The surface this nanobody covers is part helix and part loop: the target's N-terminal tail, the helix that follows it, and a second helical patch near the C-terminus. The target is a putative pterin-4-alpha-carbinolamine dehydratase from Cystobacterineae.

Target sequence: MAYDRTLLTPQELQSFLAAHPQWRHEGEMLRRTYEAPSFLAGIEFVRRLAQVAEAHDHHPDIDIRWRKVSLALSTHDAGGITFRDPKLAAEADRLFAEVGSSEGPKGA

Starting nanobody: QVQLVESGGALVQPGGSLRLSCAASGFNPSFDIDRWYRQAPGKEREWVAGMMWPFDIISYEDSVKGRFTISRDDARNTVYLQMNSLKPEDTAVYYCNVIFGHIYWGQGTQVTVSS

Predicted starting complex, target first:
């Protein structure tokens, strides 16, 4: 059986973006920038995300600039966006919410 | 291993309705995404409707919007396509497609819309 390399249709992609307005479709990738409450919270977010990425064998591009973490997702061997991309995007959003809720108003 | 069986295809008059079913069997968890495709003779297979299950996000090809409804019965592991206001151009073999780590296809069910 082949792994899913089926690109999302334009309608599927637009429906995802409408439901997840913090994500953008730019340069044939899904992109989002998160601003963590501290640098260490951002690193912890990336650490948790990396574990999910390894478990699914699907990895984002990650850029970290102090408290800002930017993700870019695509399925390179499919040449675009597949279901694997919004699936990982949703996991990233969930993990970031956990990291933000565990940090107090003052960093240590 | 997952097996998909479509049913419900029939000959129907224009303006009529049909409900297609896609029953899945196997010891796998719930699907990630469910899709219906159709293929008319001599044409490429085209996407009709999809459901991204973890998000409850449903999408339709423009020509079927408002006429077709995709849905799912989790307890029966079955995906449905309710087709209303059928037109001759809806004549095709309809396939369900399920993604769960891998891509799974059914054998197809024939829908014919004719006077």
């Amino acid at each position: 059986m082949a792994y899913d390399r089926t690109l999302l249709t334009p309608q599927e992609l637009q429906s995802f973006l409408a439901a997840h307005p913090q994500w953008r479709h730019e340069g044939e990738m899904l992109r989002r920038t998160y601003e963590a409450p501290s640098f260490l919270a951002g690193i912890e977010f990336v650490r948790r995300l990396a574990q999910v990425a390894e478990a699914h064998d699907h990895h984002p591009d990650i850029d970290i600039r102090w408290r800002k973490v930017s993700l870019a997702l695509s399925t390179h061997d499919a040449g675009g966006i597949t279901f694997r991309d919004p699936k990982l995007a949703a996991e990233a959003d969930r993990l970031f919410a956990e990291v933000g809720s565990s940090e107090g108003p003052k960093g240590a | 291993q997952v097996q998909l069986v479509e049913s419900g295809g029939a000959l129907v008059q224009p303006g009529g309705s049909l409900r297609l079913s896609c029953a899945a069997s196997g010891f796998n968890p719930s699907f990630d995404i469910d899709r219906w495709y159709r293929q008319a003779p001599g044409k490429e297979r085209e996407w009709v409707a999809g459901m991204m299950w973890p998000f409850d996000i449903i999408s339709y090809e423009d020509s079927v919007k408002g006429r077709f409804t995709i849905s799912r019965d989790d307890a029966r592991n079955t995906v449905y396509l309710q087709m209303n206001s059928l037109k001759p151009e809806d004549t095709a073999v309809y396939y369900c497609n399920v993604i769960f780590g891998h891509i799974y296809w059914g054998q197809g069910t024939q829908v014919t819309v004719s006077s």

Every complex here is a computer model, and every outcome is a prediction rather than a measurement. Residues are numbered sequentially along each chain, not by an antibody scheme. Each step makes replacements in the incumbent, the best binder so far, and is compared with it.

## Step 1: R35Y and I99W

Do R35Y and I99W affect binding? In CDR1, R35 forms a salt bridge with the target's E12, while I99 in CDR3 rests against the target's D4.

They seem to: predicted binding weakens, and the variant has no reliable placement. Losing the charge pair is a plausible cause, though the bulky tryptophan may contribute.

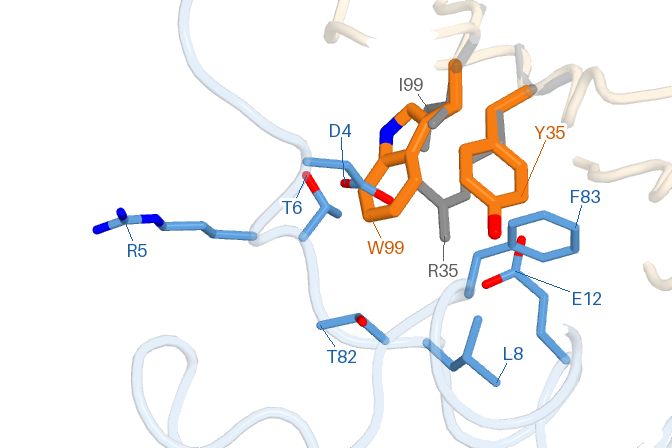
R35Y and I99W laid onto the earlier pose near the target's D4 and E12, with old side chains gray, new ones orange and target residues blue. The close-ups each come from a single predicted structure, whose polar contacts are dashed; the text follows the consensus of the predictions, so the two can differ.

## Step 2: S59W and Y104G

What is the net effect of S59W with Y104G? S59, in CDR2, lies against the target's Q11 and E12 and hydrogen-bonds to its S15. Y104 makes no lasting contact.

A predicted loss, with the binder's position left uncertain. Tryptophan may be too large for the serine's place, but glycine could also unsettle CDR3.

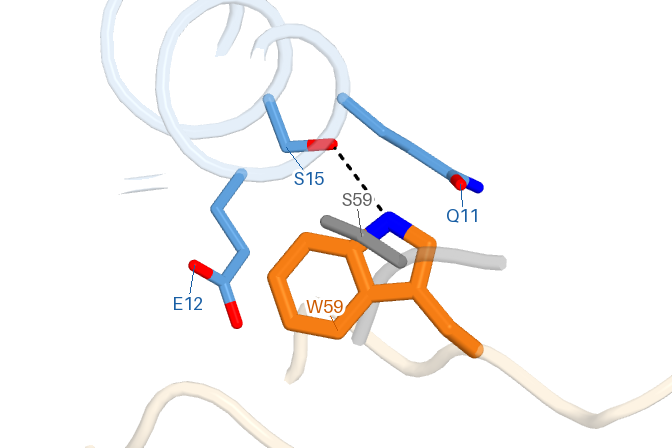
S59W beside the target's Q11, E12 and S15.

## Step 3: I57S and S59Y

Do I57S and S59Y strengthen or weaken the complex? I57 covers the target's S15, F16 and A19, next to where S59 sits.

They are predicted to weaken it, and no dependable pose emerges. The pair trades away a hydrophobic side chain and enlarges a small one, and either could hurt.

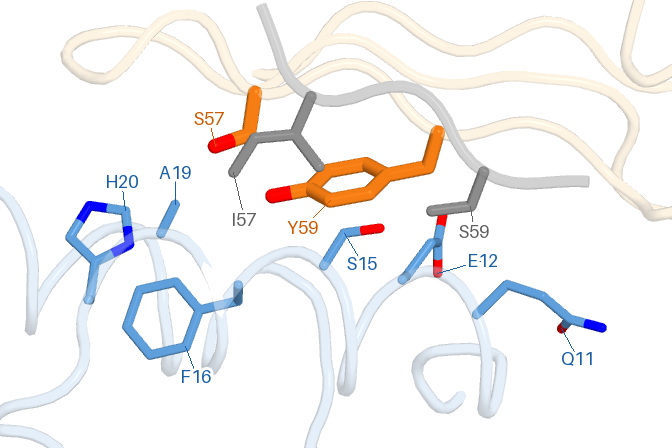
I57S and S59Y along the target's Q11, E12, S15, F16 and A19.

## Step 4: P54F, S59Y and Y104G

Would P54F, S59Y and Y104G tighten or loosen the grip? Of the old residues, only S59 steadily touches the target.

Loosen it, by prediction, and the docking is again unclear. An aromatic ring at 59 is the thread shared with the previous two steps, though it never appears alone.

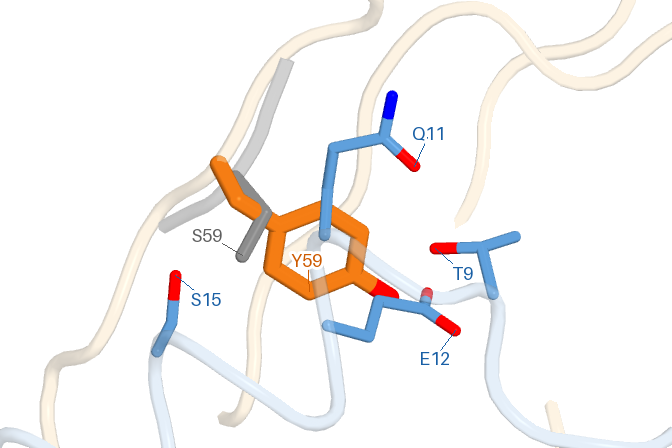
S59Y laid onto the earlier pose by the target's Q11, E12 and S15.

## Step 5: P54E, I99H and F100S

Do P54E, I99H and F100S change how the binder holds on? I99 touches the target's D4, while P54 and F100 have no regular partners.

They seem to: predicted binding improves, and all three enter the incumbent. H99 keeps the contact with D4 and adds a hydrogen bond, which may suit an aspartate better than isoleucine can. S100 stays off the target, and E54 lies near a like charge, the target's E91. No single replacement can claim the gain.

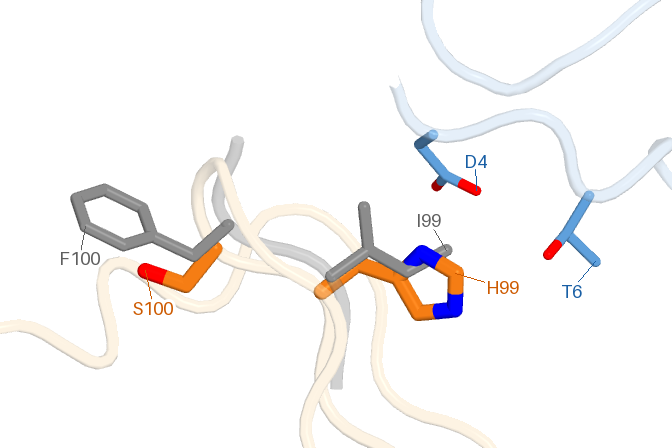
I99H and F100S near the target's D4 and T6.

## Step 6: D32T and I57L

What comes of combining D32T with I57L? D32 touches the target's F83 and pairs with its K87, and I57 spans its S15, F16 and A19.

No net effect is predicted, so the incumbent stays. T32 leaves the interface, L57 keeps F16 and A19, and S59 loses its hydrogen bond to S15 and its contact with E12. The contacts don't explain why this costs so little.

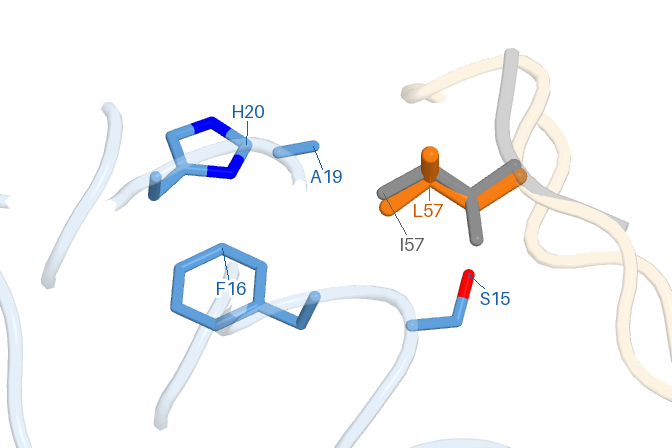
I57L against the target's S15, F16 and A19.

## Step 7: E54Q, F55Y and I57K

Is the complex stronger or weaker with E54Q, F55Y and I57K? E54 is near the target's E91. F55 nestles among its F16, H20, F83, P86 and A90, and I57 adjoins that patch.

Much weaker, the models predict, with no trustworthy pose. A hydroxyl and a positive charge probably sit badly on this largely nonpolar surface.

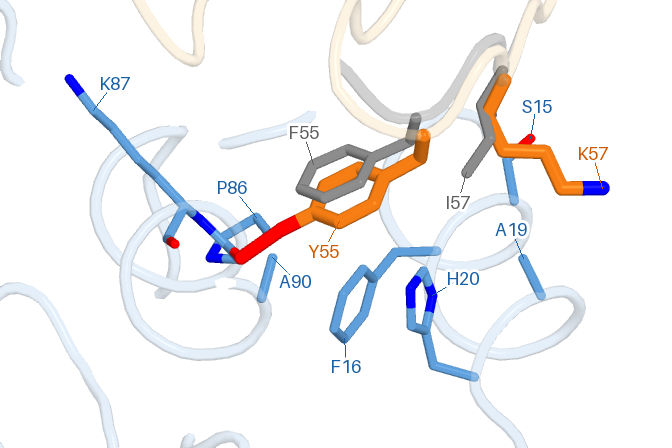
F55Y and I57K by the target's F16, H20, P86 and A90.

## Step 8: I103E

Would I103E tighten or loosen the hold? I103, in CDR3, leans on the target's D4.

It is predicted to tighten it, and E103 is carried forward. The glutamate only grazes the target's D4 and T6, and D32 loses its salt bridge. However, R35 gains a hydrogen bond to the backbone of the target's L7, and G101 bonds backbone to backbone with D4. The benefit may be indirect, a better seating of the tail, since one acid would hardly attract another.

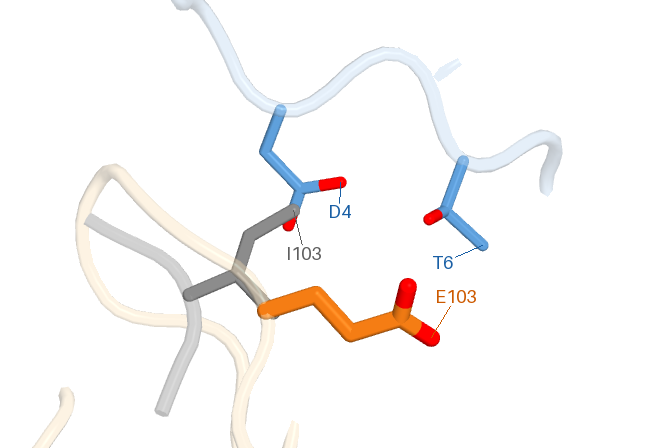
I103E near the target's D4 and T6.

## Step 9: S59D

Does S59D affect binding? S59 now hydrogen-bonds to the target's Q11 backbone as well as S15, while touching Q11 and E12.

It seems to: predicted binding weakens sharply. D59 keeps the bond to S15 but loses the one to Q11, and both it and the binder's W47 lose touch with E12. The site seems to need a small, neutral hydrogen-bond donor, and an acid beside E12 may add repulsion.

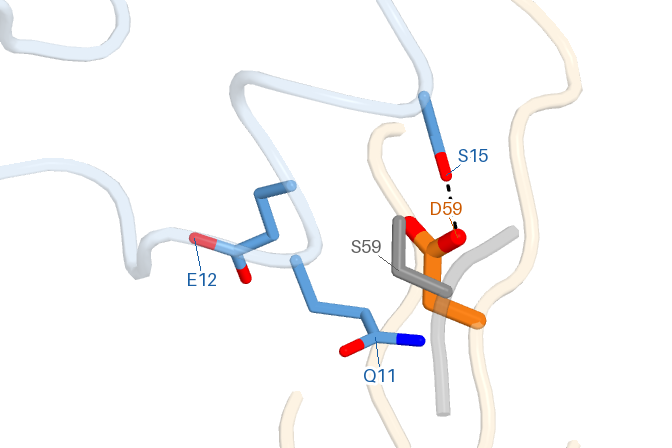
S59D beside the target's Q11, E12 and S15.

## Step 10: I33R, I57W and I58N

What is the net effect of I33R, I57W and I58N? I33 meets the target's F83, I57 covers its S15, F16 and A19, and I58 skims S15.

A large predicted loss. Yet R33 forms a salt bridge with the target's D4 and a hydrogen bond to T6, W57 spreads to E12 and F83, and both W57 and N58 bond to S15. Meanwhile D32 leaves F83, M52 leaves E12, and S59 loses its Q11 bond. The larger side chains may gain their contacts by displacing better ones.

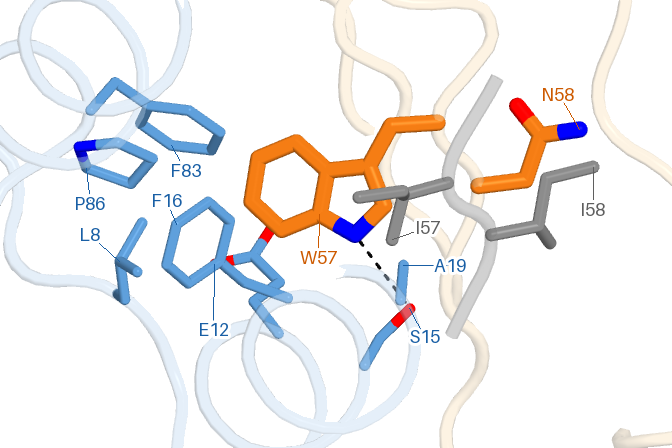
I57W and I58N near the target's E12, S15, F16 and F83.

## Step 11: S59K

Does S59K strengthen or weaken the complex? The serine sits against the target's E12, bonded to Q11 and S15.

It weakens it greatly in the prediction, leaving no settled pose. Lysine could in principle pair with E12, but with both charges faring badly here, size and hydrogen-bond geometry probably matter more.

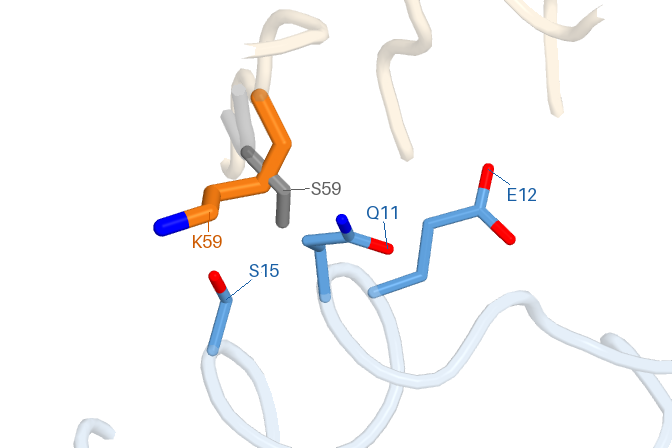
S59K by the target's Q11, E12 and S15.

## Step 12: E54W and E103K

Would E54W and E103K make the grip tighter or looser? The outgoing glutamates each lie near a target acid, E91 and D4 respectively.

Far looser, the models say. W54 brushes the target's F83 and K87, K103 touches D4 and bonds to T6, H102 reaches M1, and D32 regains its salt bridge. But R35 loses its bond to L7 and H99 leaves T6. A shifted tail may outweigh the relief of like charges, though neither replacement is isolated.

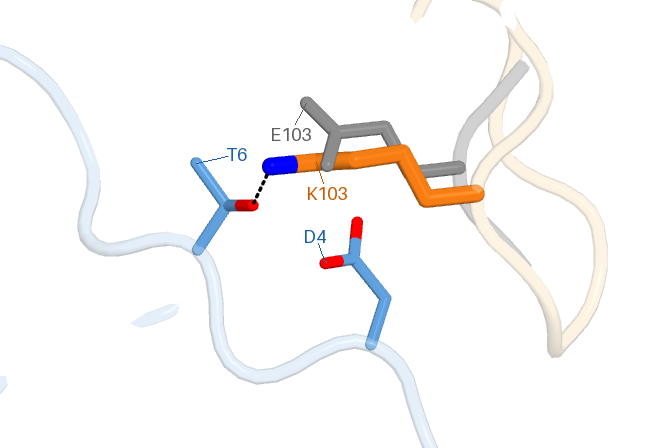
E103K beside the target's D4 and T6.

## Step 13: D32Y, S59L and G101R

Do D32Y, S59L and G101R alter binding? D32 touches the target's F83, S59 bonds to its Q11 and S15, and G101 to its D4 backbone.

They appear to: predicted binding falls steeply, with no credible placement. Given the earlier steps, losing the serine is the leading suspect.

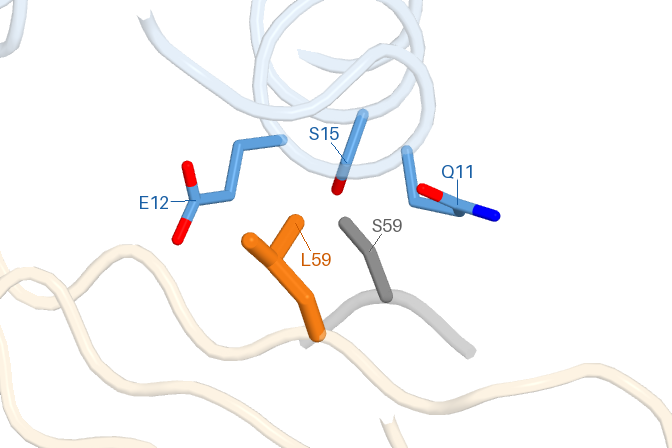
S59L near the target's Q11, E12 and S15.

## Step 14: R35G, G50S and S59L

Where do R35G, G50S and S59L leave binding? R35 holds the target's E12 and L7 backbone, G50 just reaches E12, and S59 lies against it.

At a large predicted loss, and the pose cannot be pinned down. All three surround E12, so they plausibly dismantle its binding site together.

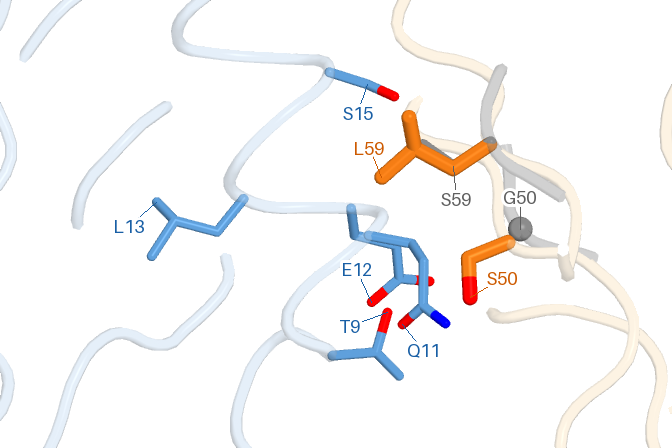
G50S and S59L laid onto the earlier pose around the target's Q11, E12 and S15.

## Step 15: I33L and F55L

Do I33L and F55L strengthen or weaken the complex? I33 touches the target's F83, and F55 its P86 and A90.

They are predicted to strengthen it, and both join the incumbent. L33 keeps F83, while L55 meets P86 and K87. M52 moves from the target's E12 to its L8 and P86, D32 pairs with K87 again, and E54 no longer crowds E91, although I57 lets go of A19. The leucines may let these hydrophobic surfaces fit more closely, but the credit is shared.

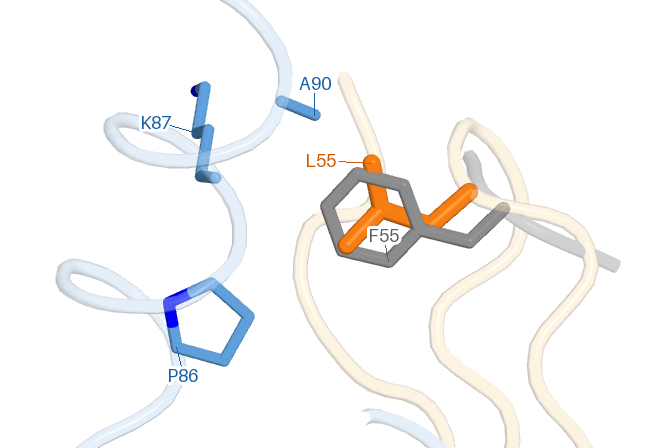
F55L by the target's P86, K87 and A90.

## Step 16: S59L

Would S59L alone tighten or loosen the grip? S59 still bonds to the target's Q11 and S15.

Loosen it greatly, by prediction. L59 touches Q11, E12 and S15, but its side chain cannot hydrogen-bond. W47 loses the target's T9 and Q11 and its bond to E12, suggesting that extra bulk disturbs the neighboring framework contact too.

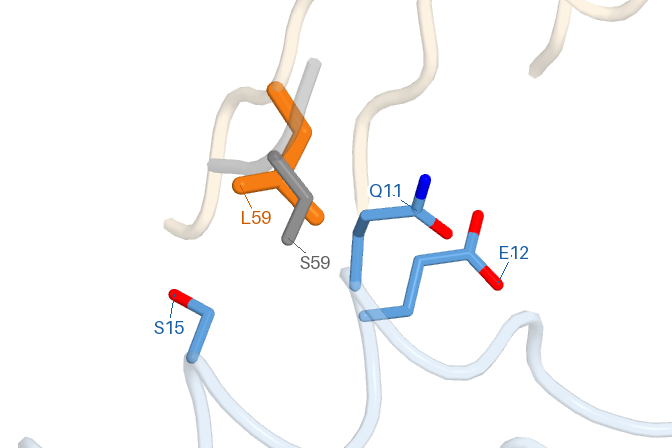
S59L against the target's Q11, E12 and S15.

## Step 17: D32E, R35Y and I57F

Do D32E, R35Y and I57F make a difference? D32 pairs with the target's K87, R35 holds its E12 and L7, and I57 rests on its S15 and F16.

They seem to: predicted binding is much weaker, with no clear pose. Every variant lacking R35 has fared poorly, although each carries other changes.

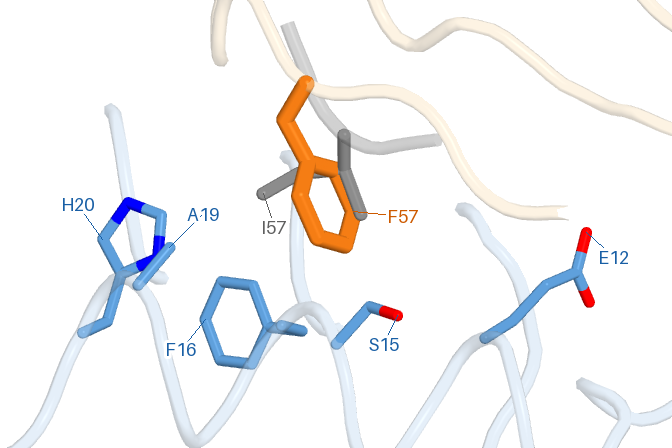
I57F near the target's S15, F16 and A19.

## Step 18: G101R

What is the net effect of G101R? G101 now makes only glancing contact with the target's D4.

None is predicted, and the incumbent stands. R101 lies against the target's Y3 and bonds to D4 through the backbone, and H99 reaches F83, but H102 loses its bond to the backbone of A2. The changes may simply cancel.

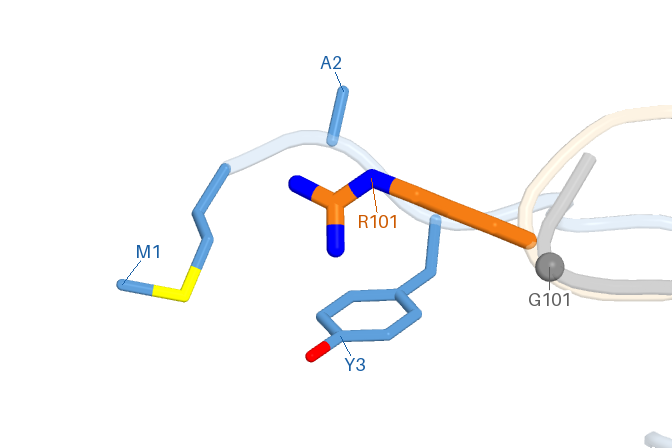
G101R beside the target's M1, A2 and Y3.

## What this target wants

The best design comes from step 15 and carries I33L, P54E, F55L, I99H, F100S and I103E. It is predicted to bind far better than the start, with a confidently modeled interface.

Final nanobody: QVQLVESGGALVQPGGSLRLSCAASGFNPSFDLDRWYRQAPGKEREWVAGMMWELDIISYEDSVKGRFTISRDDARNTVYLQMNSLKPEDTAVYYCNVHSGHEYWGQGTQVTVSS

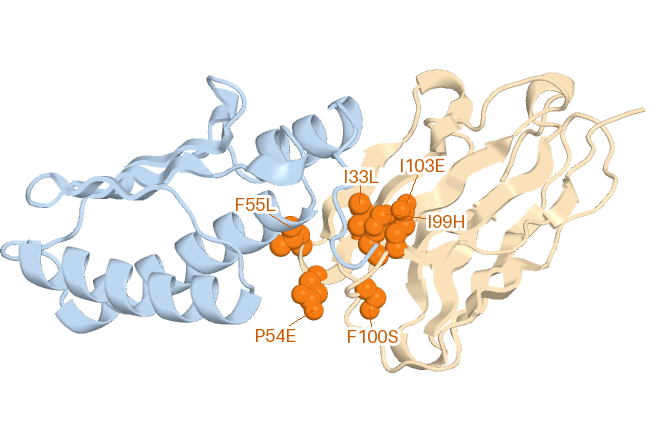
The final complex, with the target pale blue, the binder pale orange and the side chains that differ from the start as orange spheres.

At the target's first helix, the predictions favor keeping the binder's R35, W47 and S59: an arginine to pair with E12 and bond to the L7 backbone, a tryptophan across T9, Q11 and E12, and a small hydroxyl for Q11 and S15. The case for serine is firmest, since aspartate, lysine and leucine each lose heavily on their own.

Over the target's L8, F16, F83 and P86, they favor medium-sized hydrophobic side chains: L33, M52, L55 and I57. The neighboring salt bridge from D32 to the target's K87 appears dispensable. Along the tail, they favor polar residues, with H99 bonding to the target's D4, H102 to its A2 backbone, and glutamate at 103 despite the nearby like charge.

The things to avoid are bulk or charge at 59 and, more tentatively, losing R35 or putting large or charged residues at 33 and 57. In these models, added contacts and tidier charge pairing do not by themselves make a better binder.